A nanobody against a bAvd-like protein from Halomonadaceae

A phenylalanine offers its aromatic ring from a helical face of the target, a bAvd-like domain-containing protein from Halomonadaceae, with tyrosines and acidic residues around it. The binder is a 125-residue nanobody. All structures and outcomes here come from computation, and none has been measured.

Target sequence: MKEAPKRVQPLAIVERYDQAVAYLYPIIQNIPRRHGRYRDKLLDALFAVPGLIYTAAKSNQVSRIYHADAALAELRWLLRFAAAPAQKLITTHQHETASIHLAEVGKMVGAWINAKR

Starting nanobody: QVQLVESGGGVVQTGDSLMLSCTVSGHTISDSSSGWFRQTPRKQREFVAAILGSSDITIYGNSVKGRFTVSRDNAKNMVYLRMNSLKPEDTAVYFCAVPSPGRFFVPRPSGLDYWGQGTQVTVSS

Co-folded model of the target and the binder:
């Protein structure tokens, strides 16, 4: 795996994440009202990540980068559950595309963590 | 102190276009998210549109997608909402809103910290 350069830029991570938001927001909005609690939880998880990245960037504390990484993991889990055959709240294709977006963000967060060690 | 002032509201006909402006002071919009919400007397505040962080990526509520466009002018610290193909259902008081510095945007009223007083848009049939 290619090691991240020392000039990892948290702003670039948020900009990449915003592309994931653009993809996921309309999909999550379309989840039926009868699943409104789950839709709201997905929405909260989706929008929690940028604030954690900004906080980590301002603090210069690696522990806060781990908090952002944990929020990404929660979002990925919620999306996997939403795509599962029992729920079918999002399609398999939507889950696969979302996973590509979030994996790219996760690689950037991982490189950021490695740069701080 | 953060202040937001909406302008550009008025009475228009079905099918018309209108542009709302939000002047923001005490808060820099260029690296933060800014959102538009609306409220009718029968309903709680509804998310309309937002422009995210420094990326200029935009998101829209389902009822306005394809008809409304949010934008901003970072040099003037102003946020705009262009509303096309207006319908009577778009009649509402429109608010702009931003989170506190260092807080993140959520497309729900409870997630935003600063609000303007609102501007009335009325669409006649």
């Amino acid at each position: 795996m290619k090691e991240a350069p020392k000039r990892v830029q948290p702003l670039a991570i948020v900009e990449r994440y915003d592309q994931a938001v653009a993809y996921l927001y309309p999909i999550i909005q379309n989840i039926p009202r009868r699943h409104g609690r789950y839709r709201d939880k997905l929405l909260d998880a989706l929008f929690a990540v940028p604030g954690l990245i900004y906080t980590a960037a301002k603090s210069n504390q690696v522990s806060r980068i781990y908090h952002a990484d944990a929020a990404l993991a929660e979002l990925r889990w919620l999306l996997r559950f939403a795509a599962a055959p029992a729920q079918k709240l999002i399609t398999t294709h939507q889950h696969e595309t979302a996973s590509i977006h979030l994996a790219e963000v996760g690689k950037m967060v991982g490189a950021w963590i490695n740069a701080k060690r | 102190q953060v202040q937001l002032v909406e302008s550009g509201g008025g009475v228009v006909q079905t099918g018309d276009s209108l542009m709302l402006s939000c002047t923001v002071s005490g808060h820099t919009i260029s690296d933060s998210s800014s959102g538009w919400f609306r409220q009718t007397p029968r309903k709680q505040r509804e998310f309309v549109a937002a422009i995210l962080g420094s990326s200029d990526i935009t998101i829209y509520g389902n009822s306005v997608k394809g008809r409304f466009t949010v934008s901003r002018d970072n040099a003037k610290n102003m946020v705009y909402l262009r509303m096309n193909s207006l319908k009577p259902e778009d009649t509402a008081v429109y608010f702009c809103a931003v989170p506190s510095p260092g807080r993140f945007f959520v497309p729900r009223p409870s997630g935003l910290d600063y609000w303007g007083q609102g501007t009335q848009v009325t669409v006649s049939s």

Residues are numbered sequentially along each chain, not by an antibody scheme. Every replacement is in the nanobody, and each round builds on the best design so far and is compared with it.

At the start, the nanobody's CDR2 loop lies against target Glu15, Asp18, Gln19, Val21, Ala22, Tyr25 and Phe47. CDR3 also meets target Tyr25 and Phe47, along with Asp44, Ala48 and Gly51, while the framework reaches target Tyr25, Gln29 and Asn30.

What does F105M in CDR3 do in the first round?

Result: The modelled interaction gets much weaker. Binder Phe105 rests against target Phe47, but with methionine the nanobody cannot be placed reliably. A flexible chain is probably a poor substitute for a flat ring, whether in meeting the target or in shaping the loop.

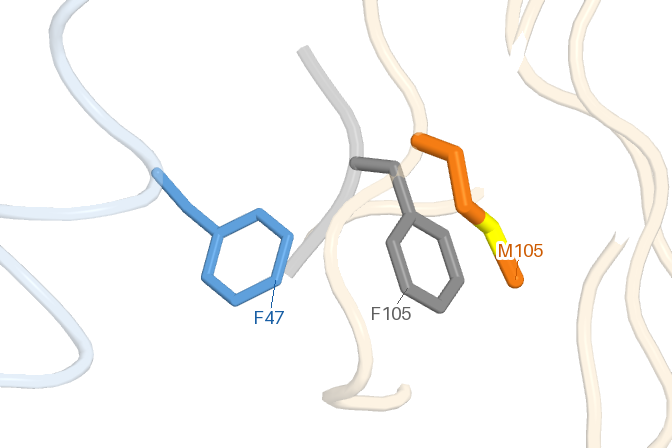
F105M beside target Phe47, with the old side chain gray, the new one orange and target residues blue. Here and below, any dashes link polar atoms that lie close in one sampled model; the description keeps to bonds found in a majority of the models.

How does G102Y, earlier in the same loop, fare?

Result: The variant is about level by the score and is not kept. Neither glycine nor tyrosine makes a lasting contact with the target, so the ring appears to find room but no partner.

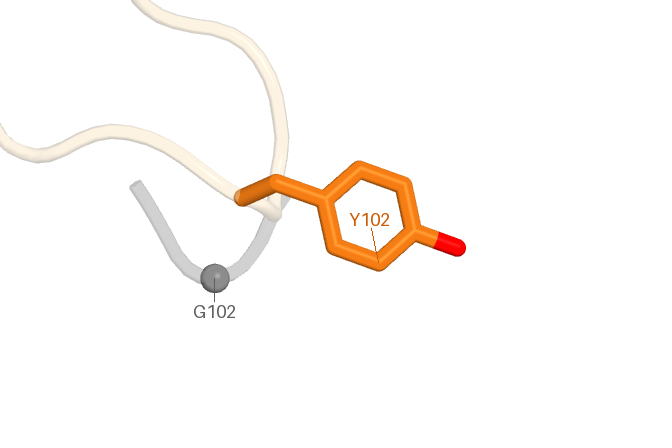
G102Y, with the old binder laid onto the new pose and no target residue near enough to draw.

What follows from G53A in CDR2?

Result: This design is inferior by the score. Neither residue holds a consistent contact, yet binder Phe104 loses touch with target Gly51. Glycine allows backbone angles that alanine resists, so the cost may lie in loop shape; the contacts do not settle it.

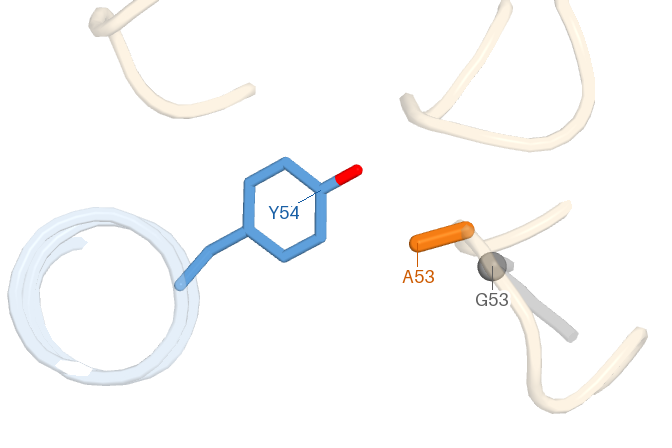
G53A near target Tyr54.

What happens when G102Y is combined with F105N?

Result: The modelled interaction weakens sharply, and no dependable binding position emerges. Polar asparagine replaces the ring that lay against target Phe47. Since G102Y alone makes little difference and F105M is also costly, losing binder Phe105 is the likelier cause.

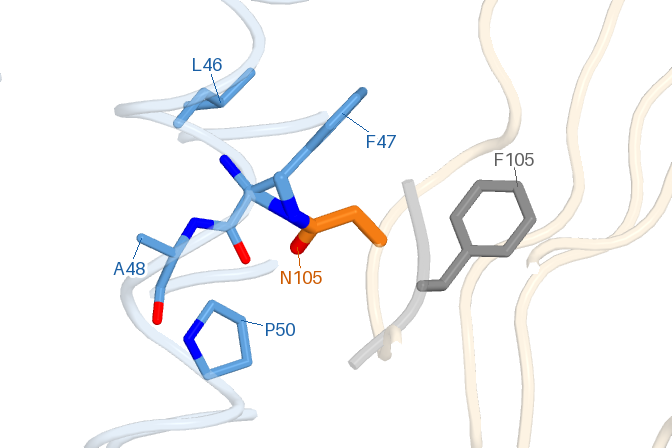
F105N with target Leu46, Phe47, Ala48 and Pro50.

How do the neighbouring CDR3 replacements R103Y and F104G perform together?

Result: The pair is superior by the score and becomes the best design so far. Binder Arg103 has no regular partner, while Phe104 lies against target Phe47, Ala48 and Gly51. Their successors, Tyr103 and Gly104, only graze target Gly51 and Tyr54, and binder Pro107 loses its contact with target Tyr25.

Lighter contact does not explain the gain. Removing a bulky ring may let the loop settle more comfortably, but neither replacement can be credited alone.

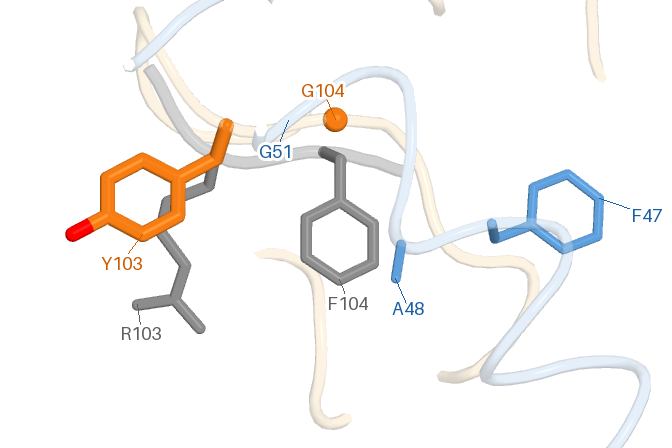
R103Y and F104G with target Phe47, Ala48 and Gly51.

What comes of pairing L52H in CDR2 with R108Y in CDR3?

Result: The variant is far inferior by the score. Before the change, binder Leu52 nestles against target Asp18 and Val21, and binder Arg108 forms a salt bridge with target Asp44. Afterwards the prediction finds no convincing arrangement. Histidine is more polar than leucine, and tyrosine lacks arginine's positive charge, so either could be responsible.

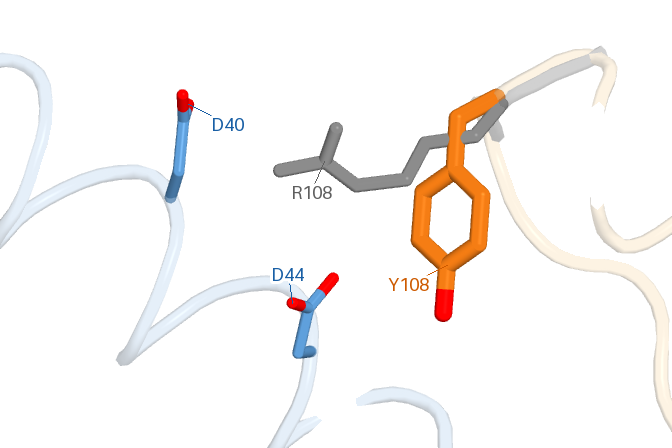
R108Y near target Asp40 and Asp44, with the variant laid onto the earlier design's pose.

Where do I59M in CDR2 and Y103F in CDR3 leave the design?

Result: The modelled interaction becomes much weaker. Binder Met59 meets target Tyr25 and Phe47 just as isoleucine does, while Phe103, lacking tyrosine's hydroxyl, brushes target Tyr54 but no longer Gly51. Binder Pro107 regains target Tyr25, but binder Leu52 and Ile57 lose target Val21 and Ala22 respectively. This suggests that CDR2 sits less snugly, though the two replacements cannot be separated.

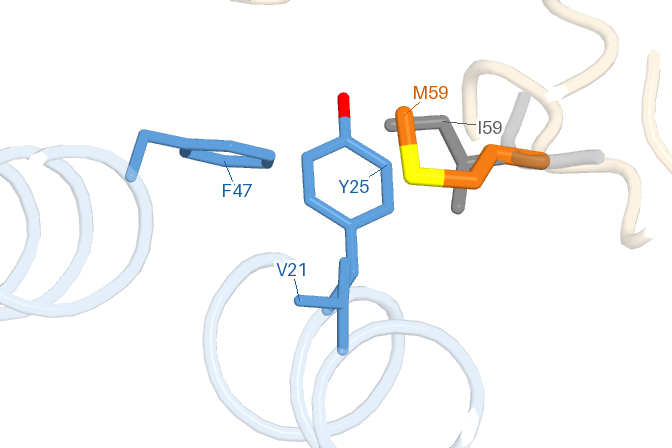
I59M with target Val21, Tyr25 and Phe47.

What is the effect of I57V in CDR2?

Result: The modelled interaction gets stronger, and this replacement joins R103Y and F104G in the best design so far. Binder Ile57 touches target Asp18, Gln19 and Ala22. Valine, one carbon smaller, keeps Asp18 and Ala22 and gives up Gln19, while binder Ser55 now leans against target Glu15. The shorter branch plausibly lets the loop lie closer to the helix.

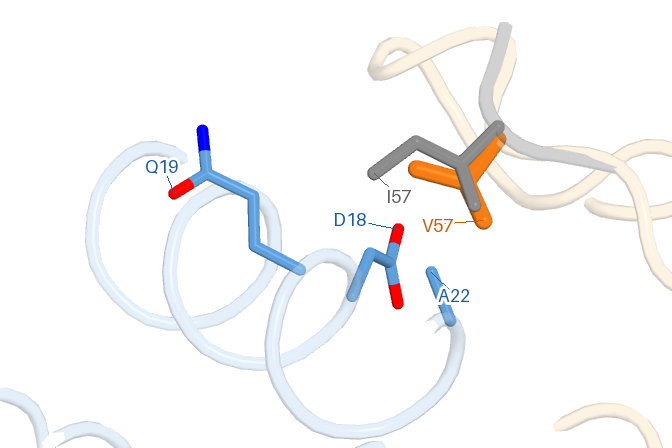
I57V with target Asp18, Gln19 and Ala22.

How does CDR2 respond to L52Y with S55R?

Result: By the score, the pair is greatly inferior. Binder Leu52 ordinarily contacts target Asp18 and Val21, while Ser55 sits against target Glu15 and Asp18 and hydrogen-bonds to the latter. The variant has no trustworthy placement. Arginine complements those acids in charge, but one or both larger side chains may simply not fit.

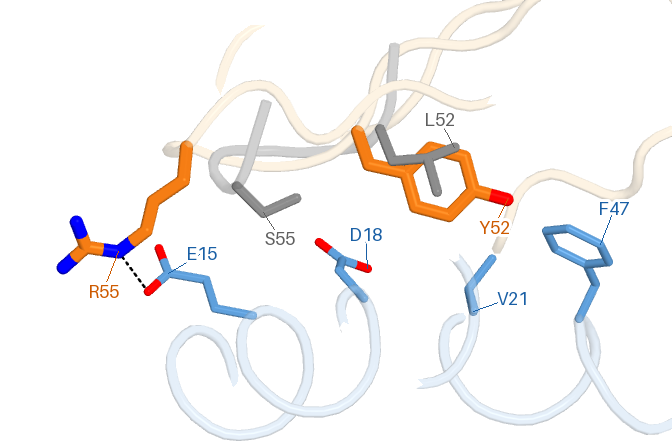
L52Y and S55R with target Glu15, Asp18, Val21 and Phe47.

What do G104P and V106L do in CDR3?

Result: A much weaker modelled interaction follows. Binder Pro104 presses on target Tyr54, where glycine only skims Gly51 and Tyr54. Binder Val106 lies against target Phe47 in the best design so far, and leucine keeps that contact. The contacts leave the loss unexplained, although proline's rigidity or leucine's extra bulk could strain the loop.

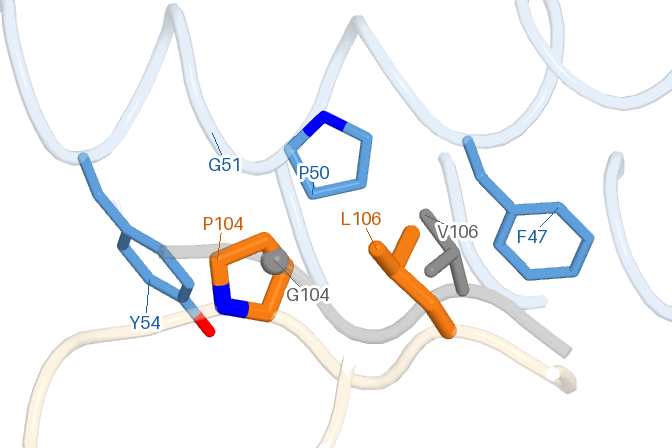
G104P and V106L with target Phe47, Pro50, Gly51 and Tyr54.

And L52K in CDR2 together with V106W in CDR3?

Result: This variant ranks as far inferior by the score, and its position on the target is uncertain. Lysine brings a charge to where leucine meets target Asp18 and hydrophobic Val21. Tryptophan puts a double ring where compact valine meets target Phe47. Either change might disrupt a close fit.

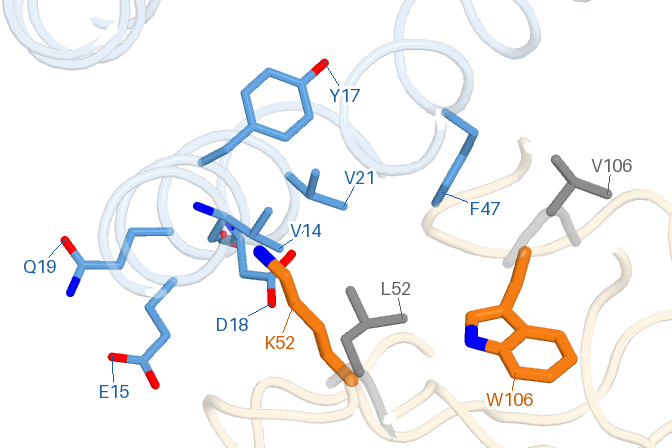
L52K and V106W, laid onto the earlier design's pose, with target Val14, Glu15, Tyr17, Asp18, Gln19, Val21 and Phe47.

How does the design fare with G104F and L112Y, both in CDR3?

Result: The modelled interaction is substantially weakened. The restored binder Phe104 now lies against target Pro50 and Tyr54, replacing glycine's faint contacts with Gly51 and Tyr54. Binder position 112 has no steady partner as leucine or tyrosine. All the variants at 104 are consistent with a preference for glycine, but each includes a second replacement.

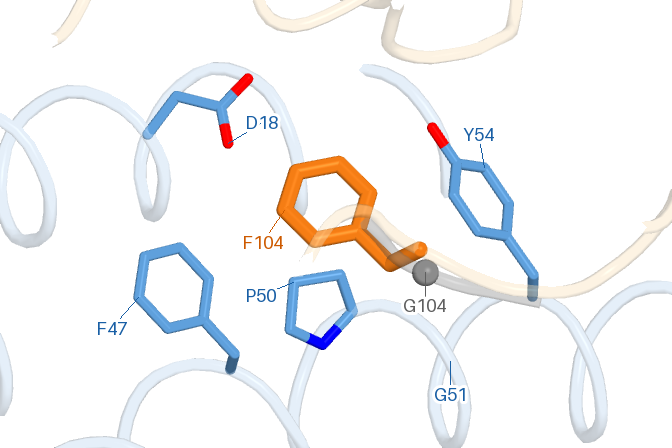
G104F with target Asp18, Phe47, Pro50, Gly51 and Tyr54.

What does S54E change in CDR2?

Result: It makes the modelled interaction weaker. Binder Ser54 hydrogen-bonds to target Glu15. Glutamate loses that bond, instead lying against target Glu15 and Tyr54 and hydrogen-bonding to the tyrosine. The new bond probably fails to offset placing two negative charges together.

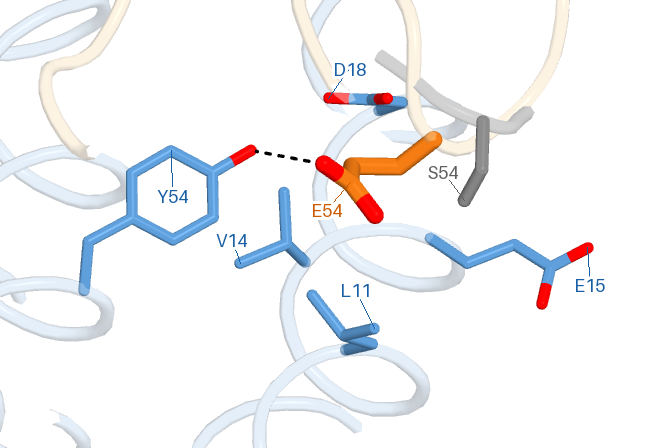
S54E with target Leu11, Val14, Glu15, Asp18 and Tyr54.

What happens with L52I on its own?

Result: The design is markedly inferior by the score. Leucine fits against target Asp18 and Val21, whereas isoleucine only brushes Asp18 and Phe47. Binder Ser55 also loses its close fit with target Glu15, and binder Asn62 its hydrogen bond to target Gln29. The two side chains have the same atoms, but isoleucine branches nearer the backbone, so shape seems to matter here as well as hydrophobicity.

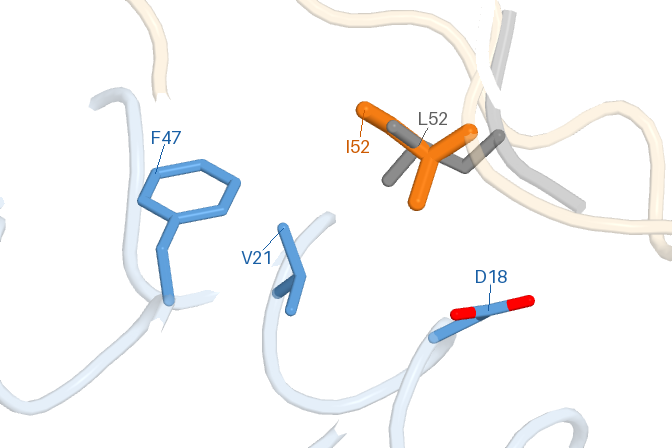
L52I with target Asp18, Val21 and Phe47.

How does S55G in CDR2 turn out?

Result: The modelled interaction weakens. Serine's contacts with target Glu15 and Asp18 shrink to a slight touch on Glu15. Glycine has no hydroxyl to donate a hydrogen bond to Asp18, which likely accounts for the loss.

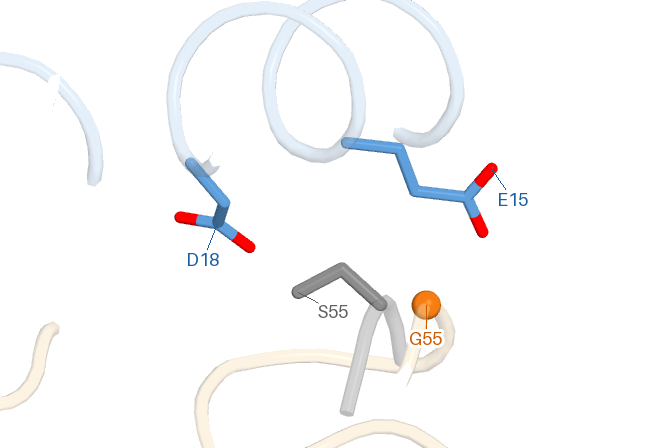
S55G with target Glu15 and Asp18.

What about S55D at the same position?

Result: Here the modelled interaction gets far weaker, and the nanobody has no reliable placement. Aspartate swaps serine's hydrogen-bond donor for a negative charge beside target Glu15 and Asp18. Repulsion on top of the missing bond would explain why it costs more than glycine.

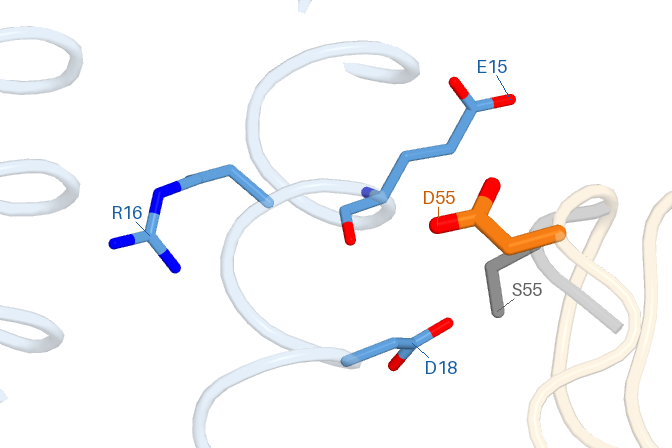
S55D near target Glu15, Arg16 and Asp18, with the variant laid onto the earlier design's pose.

What does D31G in CDR1 do?

Result: The modelled interaction is essentially unchanged, and the replacement is not adopted. Both residues make only marginal contact with target Tyr54, suggesting that this side chain contributes little. Hydrogen bonds to target Gln29 from binder Asn62 and the backbone of binder Tyr60 disappear without evident cost.

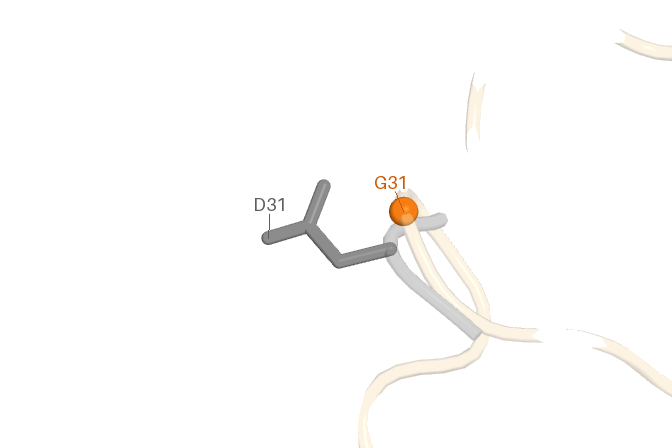
D31G, with no target residue near enough to draw.

How does G102Y fare alongside I57V, R103Y and F104G?

Result: It is roughly equal by the score and is left out. In this setting binder Gly102 skims target Gly51, Tyr54 and Thr55, whereas tyrosine reaches target Lys58. Trading those light contacts for a new one brings no clear gain.

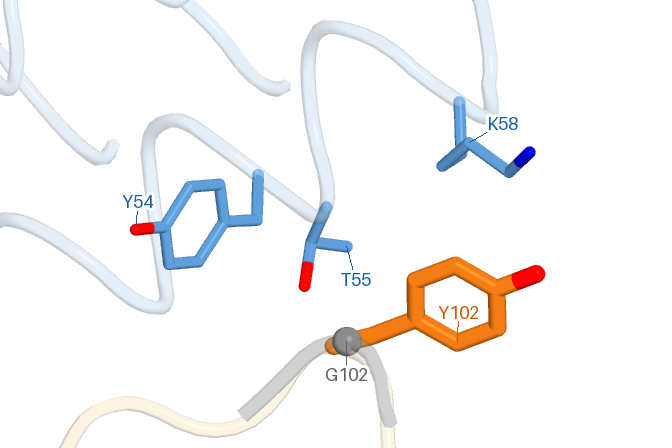
G102Y with target Tyr54, Thr55 and Lys58.

The best design overall carries I57V, R103Y and F104G. It is far superior to the starting nanobody by the score, and its interface is predicted with confidence.

Final nanobody: QVQLVESGGGVVQTGDSLMLSCTVSGHTISDSSSGWFRQTPRKQREFVAAILGSSDVTIYGNSVKGRFTVSRDNAKNMVYLRMNSLKPEDTAVYFCAVPSPGYGFVPRPSGLDYWGQGTQVTVSS

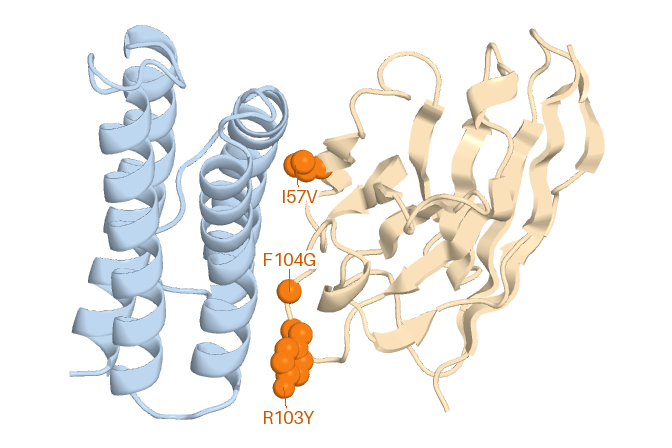
The whole final complex, with the target pale blue, the binder pale orange and side chains that differ from the start as orange spheres.

The predictions favor a closely fitted hydrophobic centre. Binder Ile59, Val106 and Pro107 surround target Phe47, while Ile59, Pro107 and the nanobody's own framework Phe47 meet target Tyr25. Along target Asp18, Val21 and Ala22, they favor leucine at binder position 52 and the smaller valine over isoleucine at 57.

Around that centre, they favor small hydrogen-bond donors, binder Ser54 and Ser55, facing target Glu15 and Asp18. The best design also keeps the salt bridge from binder Arg108 to target Asp44, and hydrogen bonds from binder Tyr60's backbone to target Gln29 and from binder Asn62 to Gln29 and Asn30. In CDR3, Tyr103 and Gly104 are favored as a pair. Binder Phe105 is worth retaining, although it is not among the final design's main contacts and was varied only in the starting design.

The predictions argue against acidic side chains at binder positions 54 and 55, any of the tested substitutes for Leu52, and alanine in place of Gly53. Extra bulk at 104 or 106 is suspect too, though tested only in pairs. On this target, a well-fitting side chain appears to count for more than an added contact.